# Mutating a minibinder against a bacterial YbgC/FadM thioesterase

The site on this bacterial YbgC/FadM family acyl-CoA thioesterase posed a mixed chemical problem: helical leucines, which shed water readily, lay alongside charged side chains and exposed backbone groups, which need polar partners if buried. An 80-residue minibinder addressed this surface mainly through its second helix and second strand. All structures and binding effects below were computed, and none was measured experimentally.

Target sequence: MTSAPDFPEEFCPFSGVWQNGAHYFPVRVNWENTDAAGIVYHSNYLNYAERARTEGLRLLGVSQTAAIEELGVAFAVARAEIDYFRPGRLDDLLIVETTIARLGGSIMDMEQTIWRQDERLATIMVRVACVTVEGMKATRIPPPLRALMKDLVSA

Starting binder: RLEIVEQLSPSVQALLNFQLRSRGPSWALVDASADRPDPEALRSARIIGIAQNRREDRLRVRARDAAGDEFDLTFRFERQ

Here is the predicted structure of the unmutated complex.
Amino acid sequence: MTSAPDFPEEFCPFSGVWQNGAHYFPVRVNWENTDAAGIVYHSNYLNYAERARTEGLRLLGVSQTAAIEELGVAFAVARAEIDYFRPGRLDDLLIVETTIARLGGSIMDMEQTIWRQDERLATIMVRVACVTVEGMKATRIPPPLRALMKDLVSA
Amino acid sequence: RLEIVEQLSPSVQALLNFQLRSRGPSWALVDASADRPDPEALRSARIIGIAQNRREDRLRVRARDAAGDEFDLTFRFERQ
């Protein structure tokens, strides 16, 4: 029986990193993300972006379940706009860069850019609303979370 | 040393509170250190980076103080 692998201690395996006010999340393009020609099917860019946002929050100590259970709020996408520049291909290593462009009382505007090395593949502008779990009504971002997110807002 | 925790900015304290709550009650913060222990820098710390180690029991925070100088905070969590 083999033992578990000895992974590098400094590597953050799943949540990416926050660095200089941006979150960076790696994604490998696999078969399930592509069409018959091996090109990333366009809706998967939105899925990559969602995973990045979720993992960015996780690095803050905020899981989706904790937000619901402990804070009484959920985060819902109110609007997303995506521009496509270059196709991603099977086996590409992509990086999702996420910044908080604007932080309101109940909303966050996030800018996400999907990179292959230094090539921009897509950009996504996302408006996320903080809502009550019951009724799905707009509500204020909880003060402790808002204070934390303010540090990360891009200028 | 945990003494610096009381001196940390509201945003860093909020981060630590969320980190502990997400782990659950069997976990505790057992170490906190700064490479610049100056109280004014700690109190004014703005978070500009966050990384974890593979086991997710150590959190490294890159901070910027009011003077614009950057420094590191390191936190270690343990299951009790």

Each variant was made from, and compared with, the baseline, the best design up to that point. Mutated positions always belong to the binder.

## 1. Positions 18 and 50

F to L at position 18, with I to P at position 50, was predicted to be severely damaging. Binder F18 had packed against target G61, V62, L71, P144, L145 and L148, and the I50 backbone had hydrogen-bonded to target W18. The variant could not be placed reliably. Leucine offers less surface and proline lacks an amide hydrogen, so either could have been responsible.

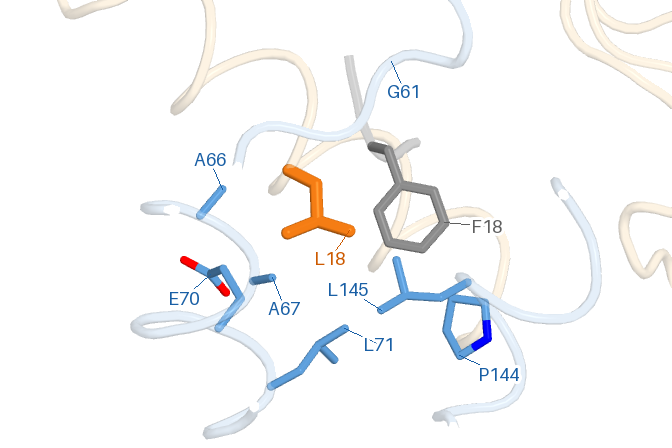
F to L at position 18 near target G61, L71, P144 and L145, with the old side chain gray, the new one orange and target residues blue. Here and below, any dashes link polar atoms that lie close in one sampled model; a bond that most other predictions lack is treated as absent in the text.

## 2. Positions 18 and 54

Combining F to K at position 18 with R to F at position 54 was predicted to destabilize the complex greatly. No credible binding mode remained. Lysine would bring charge into a nonpolar patch, while phenylalanine could not reproduce the side-chain hydrogen bonding of R54, which had engaged the target F7 backbone.

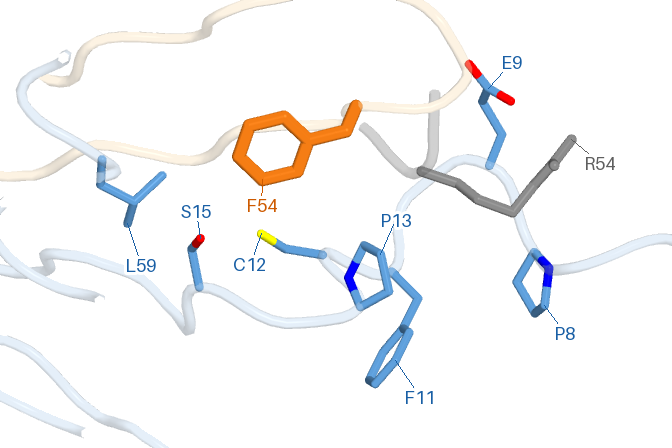
R to F at position 54, overlaid on the baseline pose near target E9, F11 and C12.

## 3. Positions 14 and 50

A to L at position 14 and I to F at position 50 were together predicted to be highly damaging. Binder A14 had grazed target P144 and L148, and I50 had rested on target W18. Both replacements were bulkier, so crowding may explain why no dependable pose emerged.

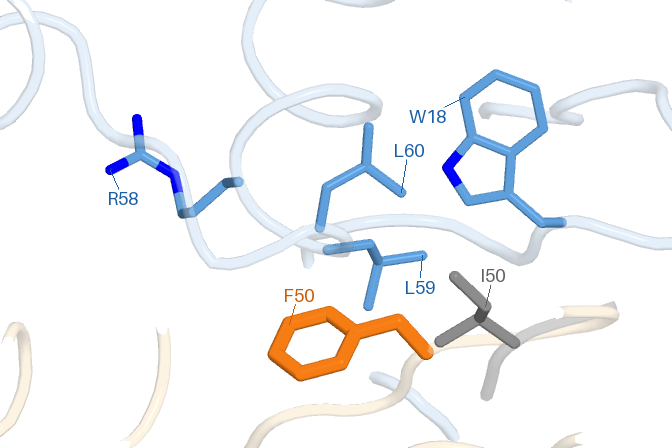
I to F at position 50, overlaid on the baseline pose near target W18, L59 and L60.

## 4. Position 54

R to G at position 54 was predicted to destabilize the complex sharply. The arginine had packed against target F7 and bonded to its backbone; without it, the binder's placement became uncertain. Lost contacts and a more flexible loop were both plausible causes.

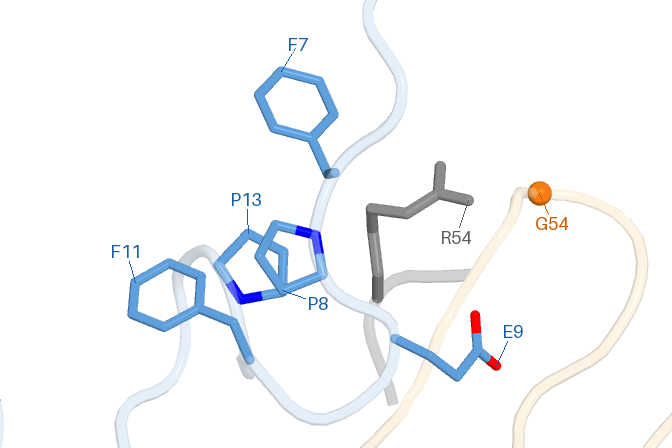
R to G at position 54, overlaid on the baseline pose near target F7, P8 and E9.

## 5. Position 50

I to V at position 50 was predicted to be advantageous. Valine kept the backbone pairing and packing with target W18 and also reached target L59 and L60. Shorter by one carbon but still β-branched, it perhaps let the strand settle closer. This variant became the baseline.

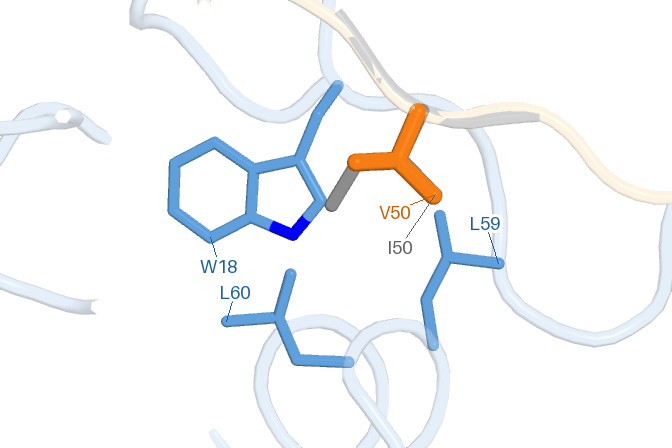
I to V at position 50 beside target W18, L59 and L60.

## 6. Position 18

On its own, F to V at position 18 was predicted to be severely damaging. The ring had spanned the patch from target V62 and L71 to L145 and L148, whereas the valine variant had no convincing pose. Consistent with the earlier leucine and lysine variants, this patch appeared to need a large nonpolar group.

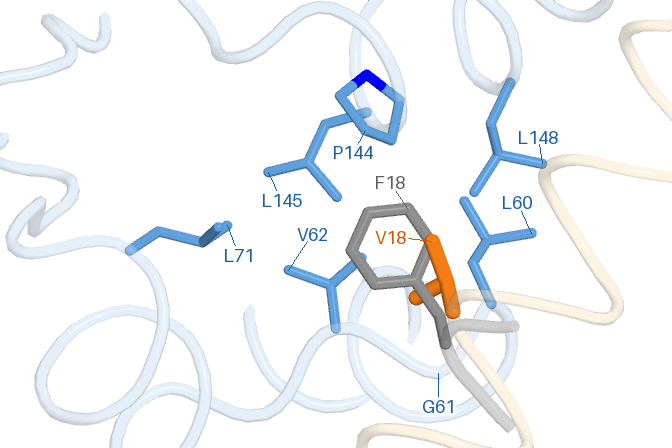
F to V at position 18 among target V62, L71, P144, L145 and L148.

## 7. Positions 11 and 19

S to N at position 11, with Q to H at position 19, was predicted to destabilize the complex. Binder N11 retained the hydrogen bond to target D151 and added packing on A147 and L148. Binder H19 kept the bond to the target L59 backbone, added one to G61, and packed on L60 and G61. Among other shifts, binder A14 left target P144 and binder R46 lost its bond to the target V153 backbone. Given the gains, the contacts did not clearly explain the outcome.

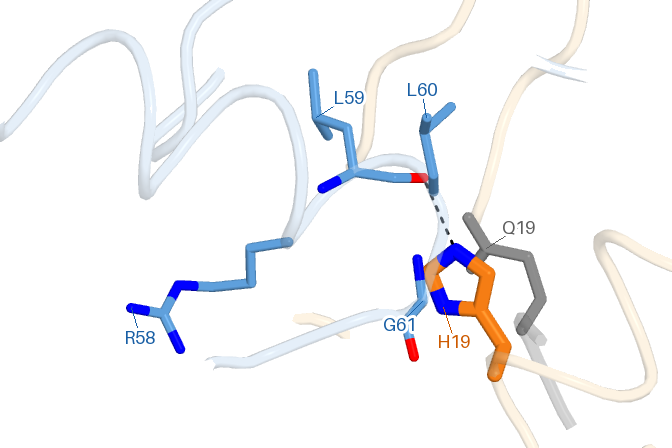
Q to H at position 19 beside target L59, L60 and G61.

## 8. Positions 15 and 22

The pairing of L to M at position 15 and S to N at position 22 was predicted to be very damaging. Binder L15 had lain against target L60 and L148, and S22 against target G61. The model no longer settled on an interface, possibly because flexible methionine fitted the leucines less well or asparagine crowded the glycine.

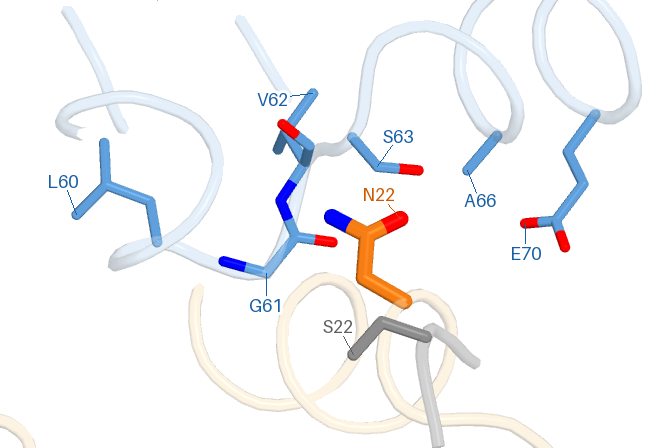
S to N at position 22, overlaid on the baseline pose near target G61, V62 and E70.

## 9. Positions 55 and 63

R to P at position 55, with A to V at position 63, was predicted to stabilize the complex. Neither new residue touched the target steadily, and the R55 salt bridge to target E9 disappeared. Elsewhere, binder Q19 gained a bond to the target L60 backbone, and binder R46 traded its bond to target V153 for a salt bridge with D151. A stiffer loop or a better-filled binder core might have acted indirectly. Both mutations entered the baseline.

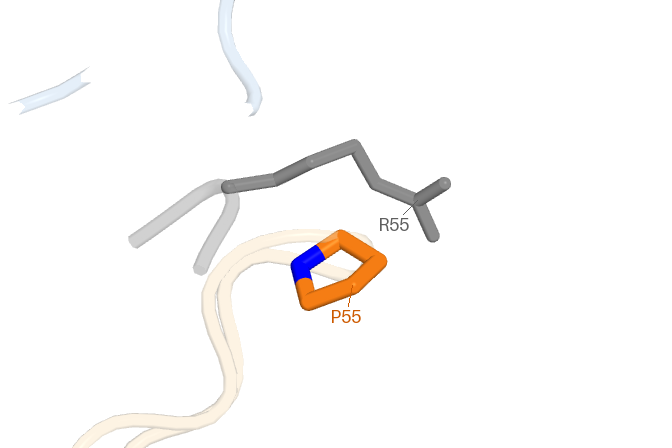
R to P at position 55, with the old binder overlaid on the new pose and no target residue close enough to draw.

## 10. Positions 46 and 49

R to T at position 46 and G to F at position 49 were jointly predicted to destabilize the complex severely. Binder R46 had bonded to the target K150 backbone and paired with D151, while G49 had skimmed target W18 and Q19. No reliable pose was found; threonine lacks arginine's reach and charge, and a ring could have obstructed the strand.

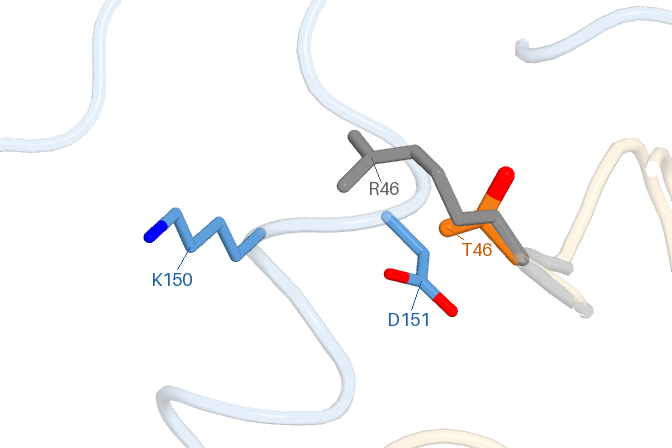
R to T at position 46, overlaid on the baseline pose near target K150 and D151.

## 11. Positions 14 and 54

A to G at position 14, alongside R to E at position 54, was predicted to be strongly damaging. In this baseline, A14 lightly touched target P144 and R54 packed on target C12. The variant's position was unresolved. Glycine tends to weaken helices, and glutamate reversed the charge near an acidic stretch of the target.

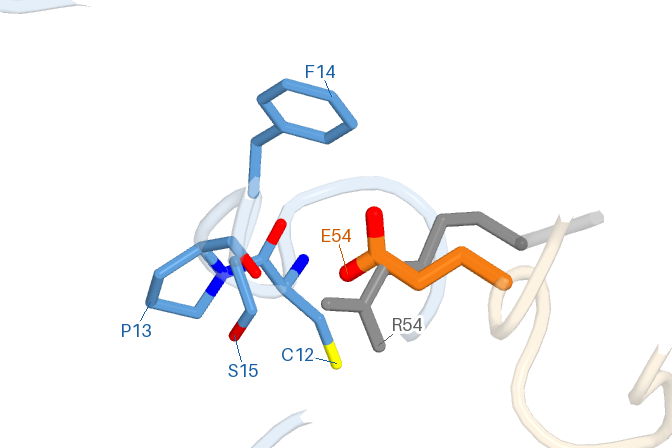
R to E at position 54, overlaid on the baseline pose near target C12, P13 and S15.

## 12. Positions 47 and 49

I to N at position 47, with G to Q at position 49, was predicted to destabilize the complex markedly. Binder I47 had met target D151 through packing and a backbone hydrogen bond, and the variant yielded no trustworthy arrangement. Asparagine is a poorer strand former, and glutamine, like phenylalanine earlier, may have lacked room near target W18 and Q19.

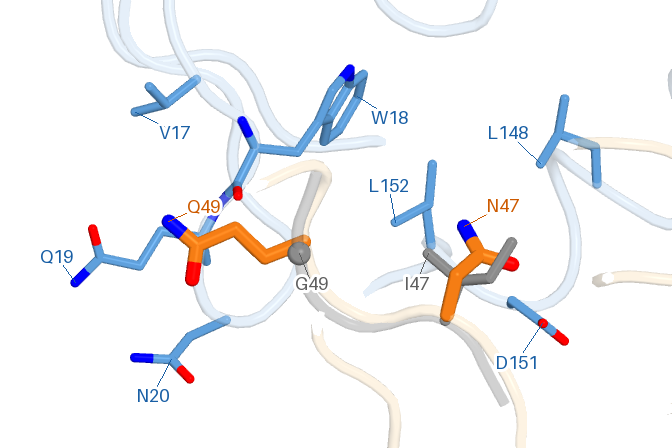
I to N at position 47 and G to Q at position 49, overlaid on the baseline pose near target W18, Q19, D151 and L152.

## 13. Positions 19 and 48

Q to M at position 19 plus I to S at position 48 was predicted to be severely damaging. Binder Q19 had bonded to the backbone of target L59 and L60, which methionine's side chain could not do. Binder I48 had paired with target N20 and G21, and serine may have loosened that strand. No dependable pose remained to separate these possibilities.

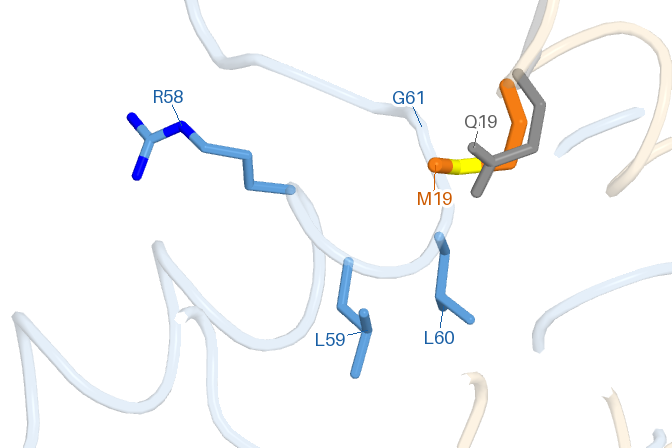
Q to M at position 19, overlaid on the baseline pose near target L59, L60 and G61.

## 14. Positions 10 and 60

P to E at position 10, with R to T at position 60, was predicted to be advantageous. Where proline had made no lasting contact, glutamate packed on target A147 and formed a salt bridge with K150. Position 60 had no steady contact before or after. The new charge pair was a plausible cause, though it was not tested alone. Both mutations were carried forward.

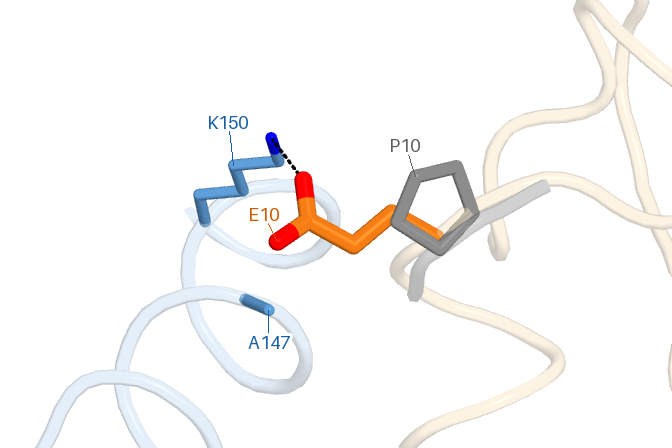
P to E at position 10 beside target A147 and K150.

## 15. Positions 45 and 52

Together, A to Y at position 45 and Q to V at position 52 were predicted to be damaging. Tyrosine, like alanine, only brushed target D151. Binder V52 packed more fully on target L59, and A14 gained contact with target A147, but V50 lost L59 and binder Q19 lost its bond to the target L60 backbone. The new packing may have displaced more useful interactions.

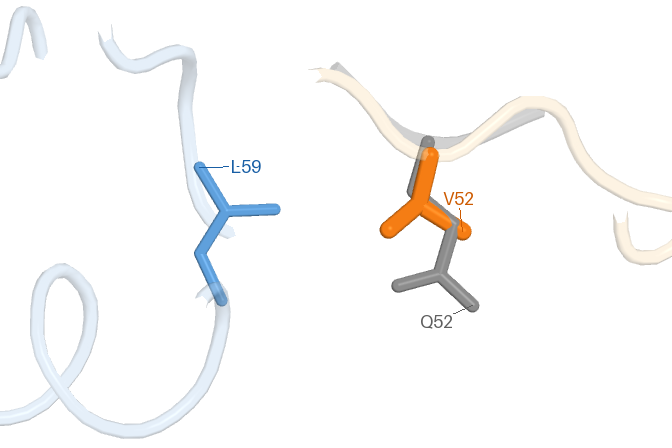
Q to V at position 52 beside target L59.

## 16. Position 47

I to V at position 47 was predicted to destabilize the complex. The backbone hydrogen bond to target D151 survived, but the packing against it did not. Here, unlike at position 50, isoleucine's extra reach appeared useful.

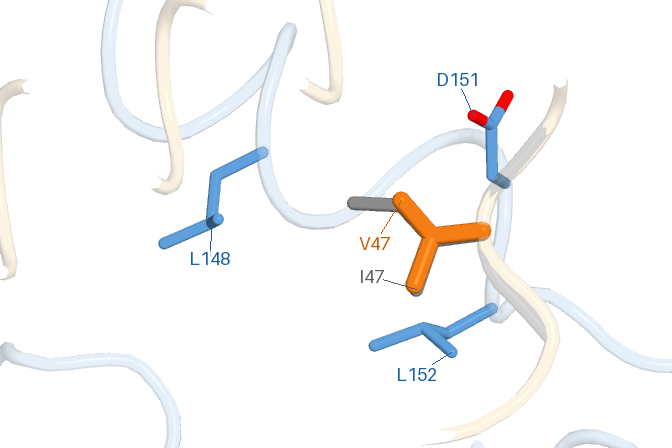
I to V at position 47 near target L148, D151 and L152.

## 17. Position 3

E to D at position 3 was predicted to be tolerated, with essentially no change. The mutation preserved the charge in the binder's first helix, and neither residue engaged the target steadily. The baseline was retained.

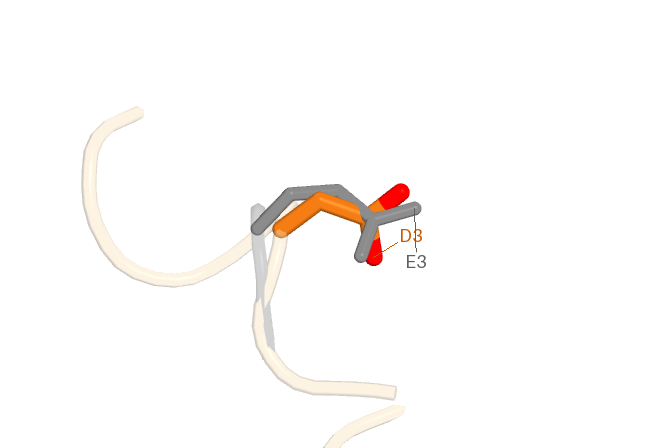
E to D at position 3, with no target residue close enough to draw.

## 18. Positions 35 and 67

D to E at position 35, with A to S at position 67, was predicted to be neutral. These conservative mutations lay in binder loops that had no persistent target contact before or after. They were not adopted.

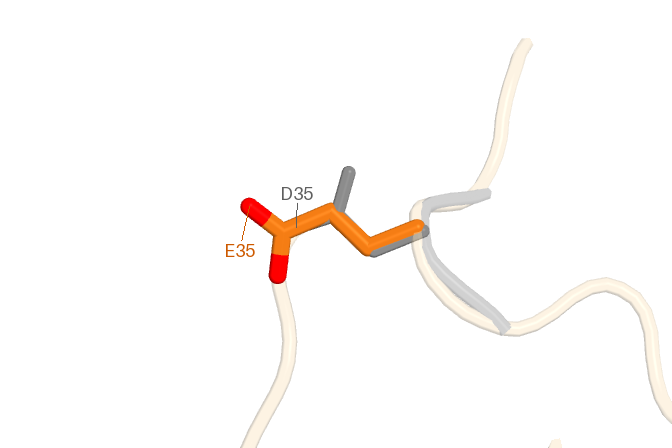
D to E at position 35, with no target residue close enough to draw.

## The resulting design and the target's preferences

The best design was variant 14, which carried E10, V50, P55, T60 and V63. It was predicted to be greatly advantageous relative to the start, and its interface was modelled with confidence.

Final binder: RLEIVEQLSESVQALLNFQLRSRGPSWALVDASADRPDPEALRSARIIGVAQNRPEDRLTVRVRDAAGDEFDLTFRFERQ

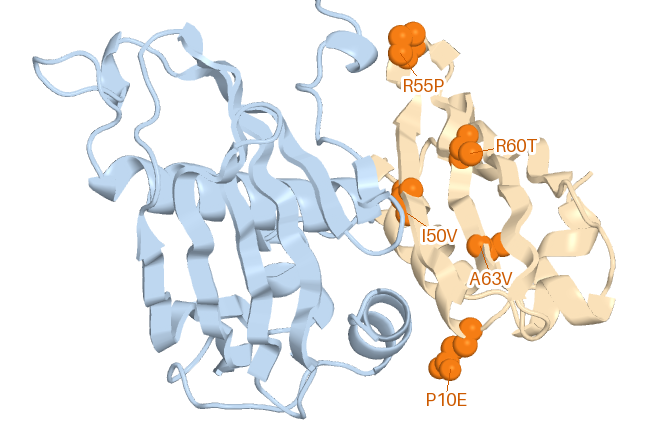
The whole final complex, with the target pale blue, the binder pale orange and side chains that differ from the start as orange spheres.

On the binder's helix, the predictions favored a large aromatic residue, F18, against the patch around target V62, L71, L145 and L148, with L15 packing on target L60 and L148. Polar residues surrounded this center: binder Q19 bonded to the backbone of target L59 and L60, and binder E10, S11 and R21 met target K150, D151 and E70, respectively.

Along the strand, they favored backbone pairing from binder positions 48 and 50 to target N20, G21 and W18, with compact valine at 50 and the longer isoleucine at 47, beside target D151. Arginine was favored in the loop at 54, finally packing on target E10 and C12.

The clearest changes to avoid, on these predictions, were shrinking binder F18 or I47 and removing the R54 side chain. Variants that added bulk at 49, replaced A14, or gave up R46 or Q19 also fared poorly, but each carried a second mutation, so those cautions were less certain.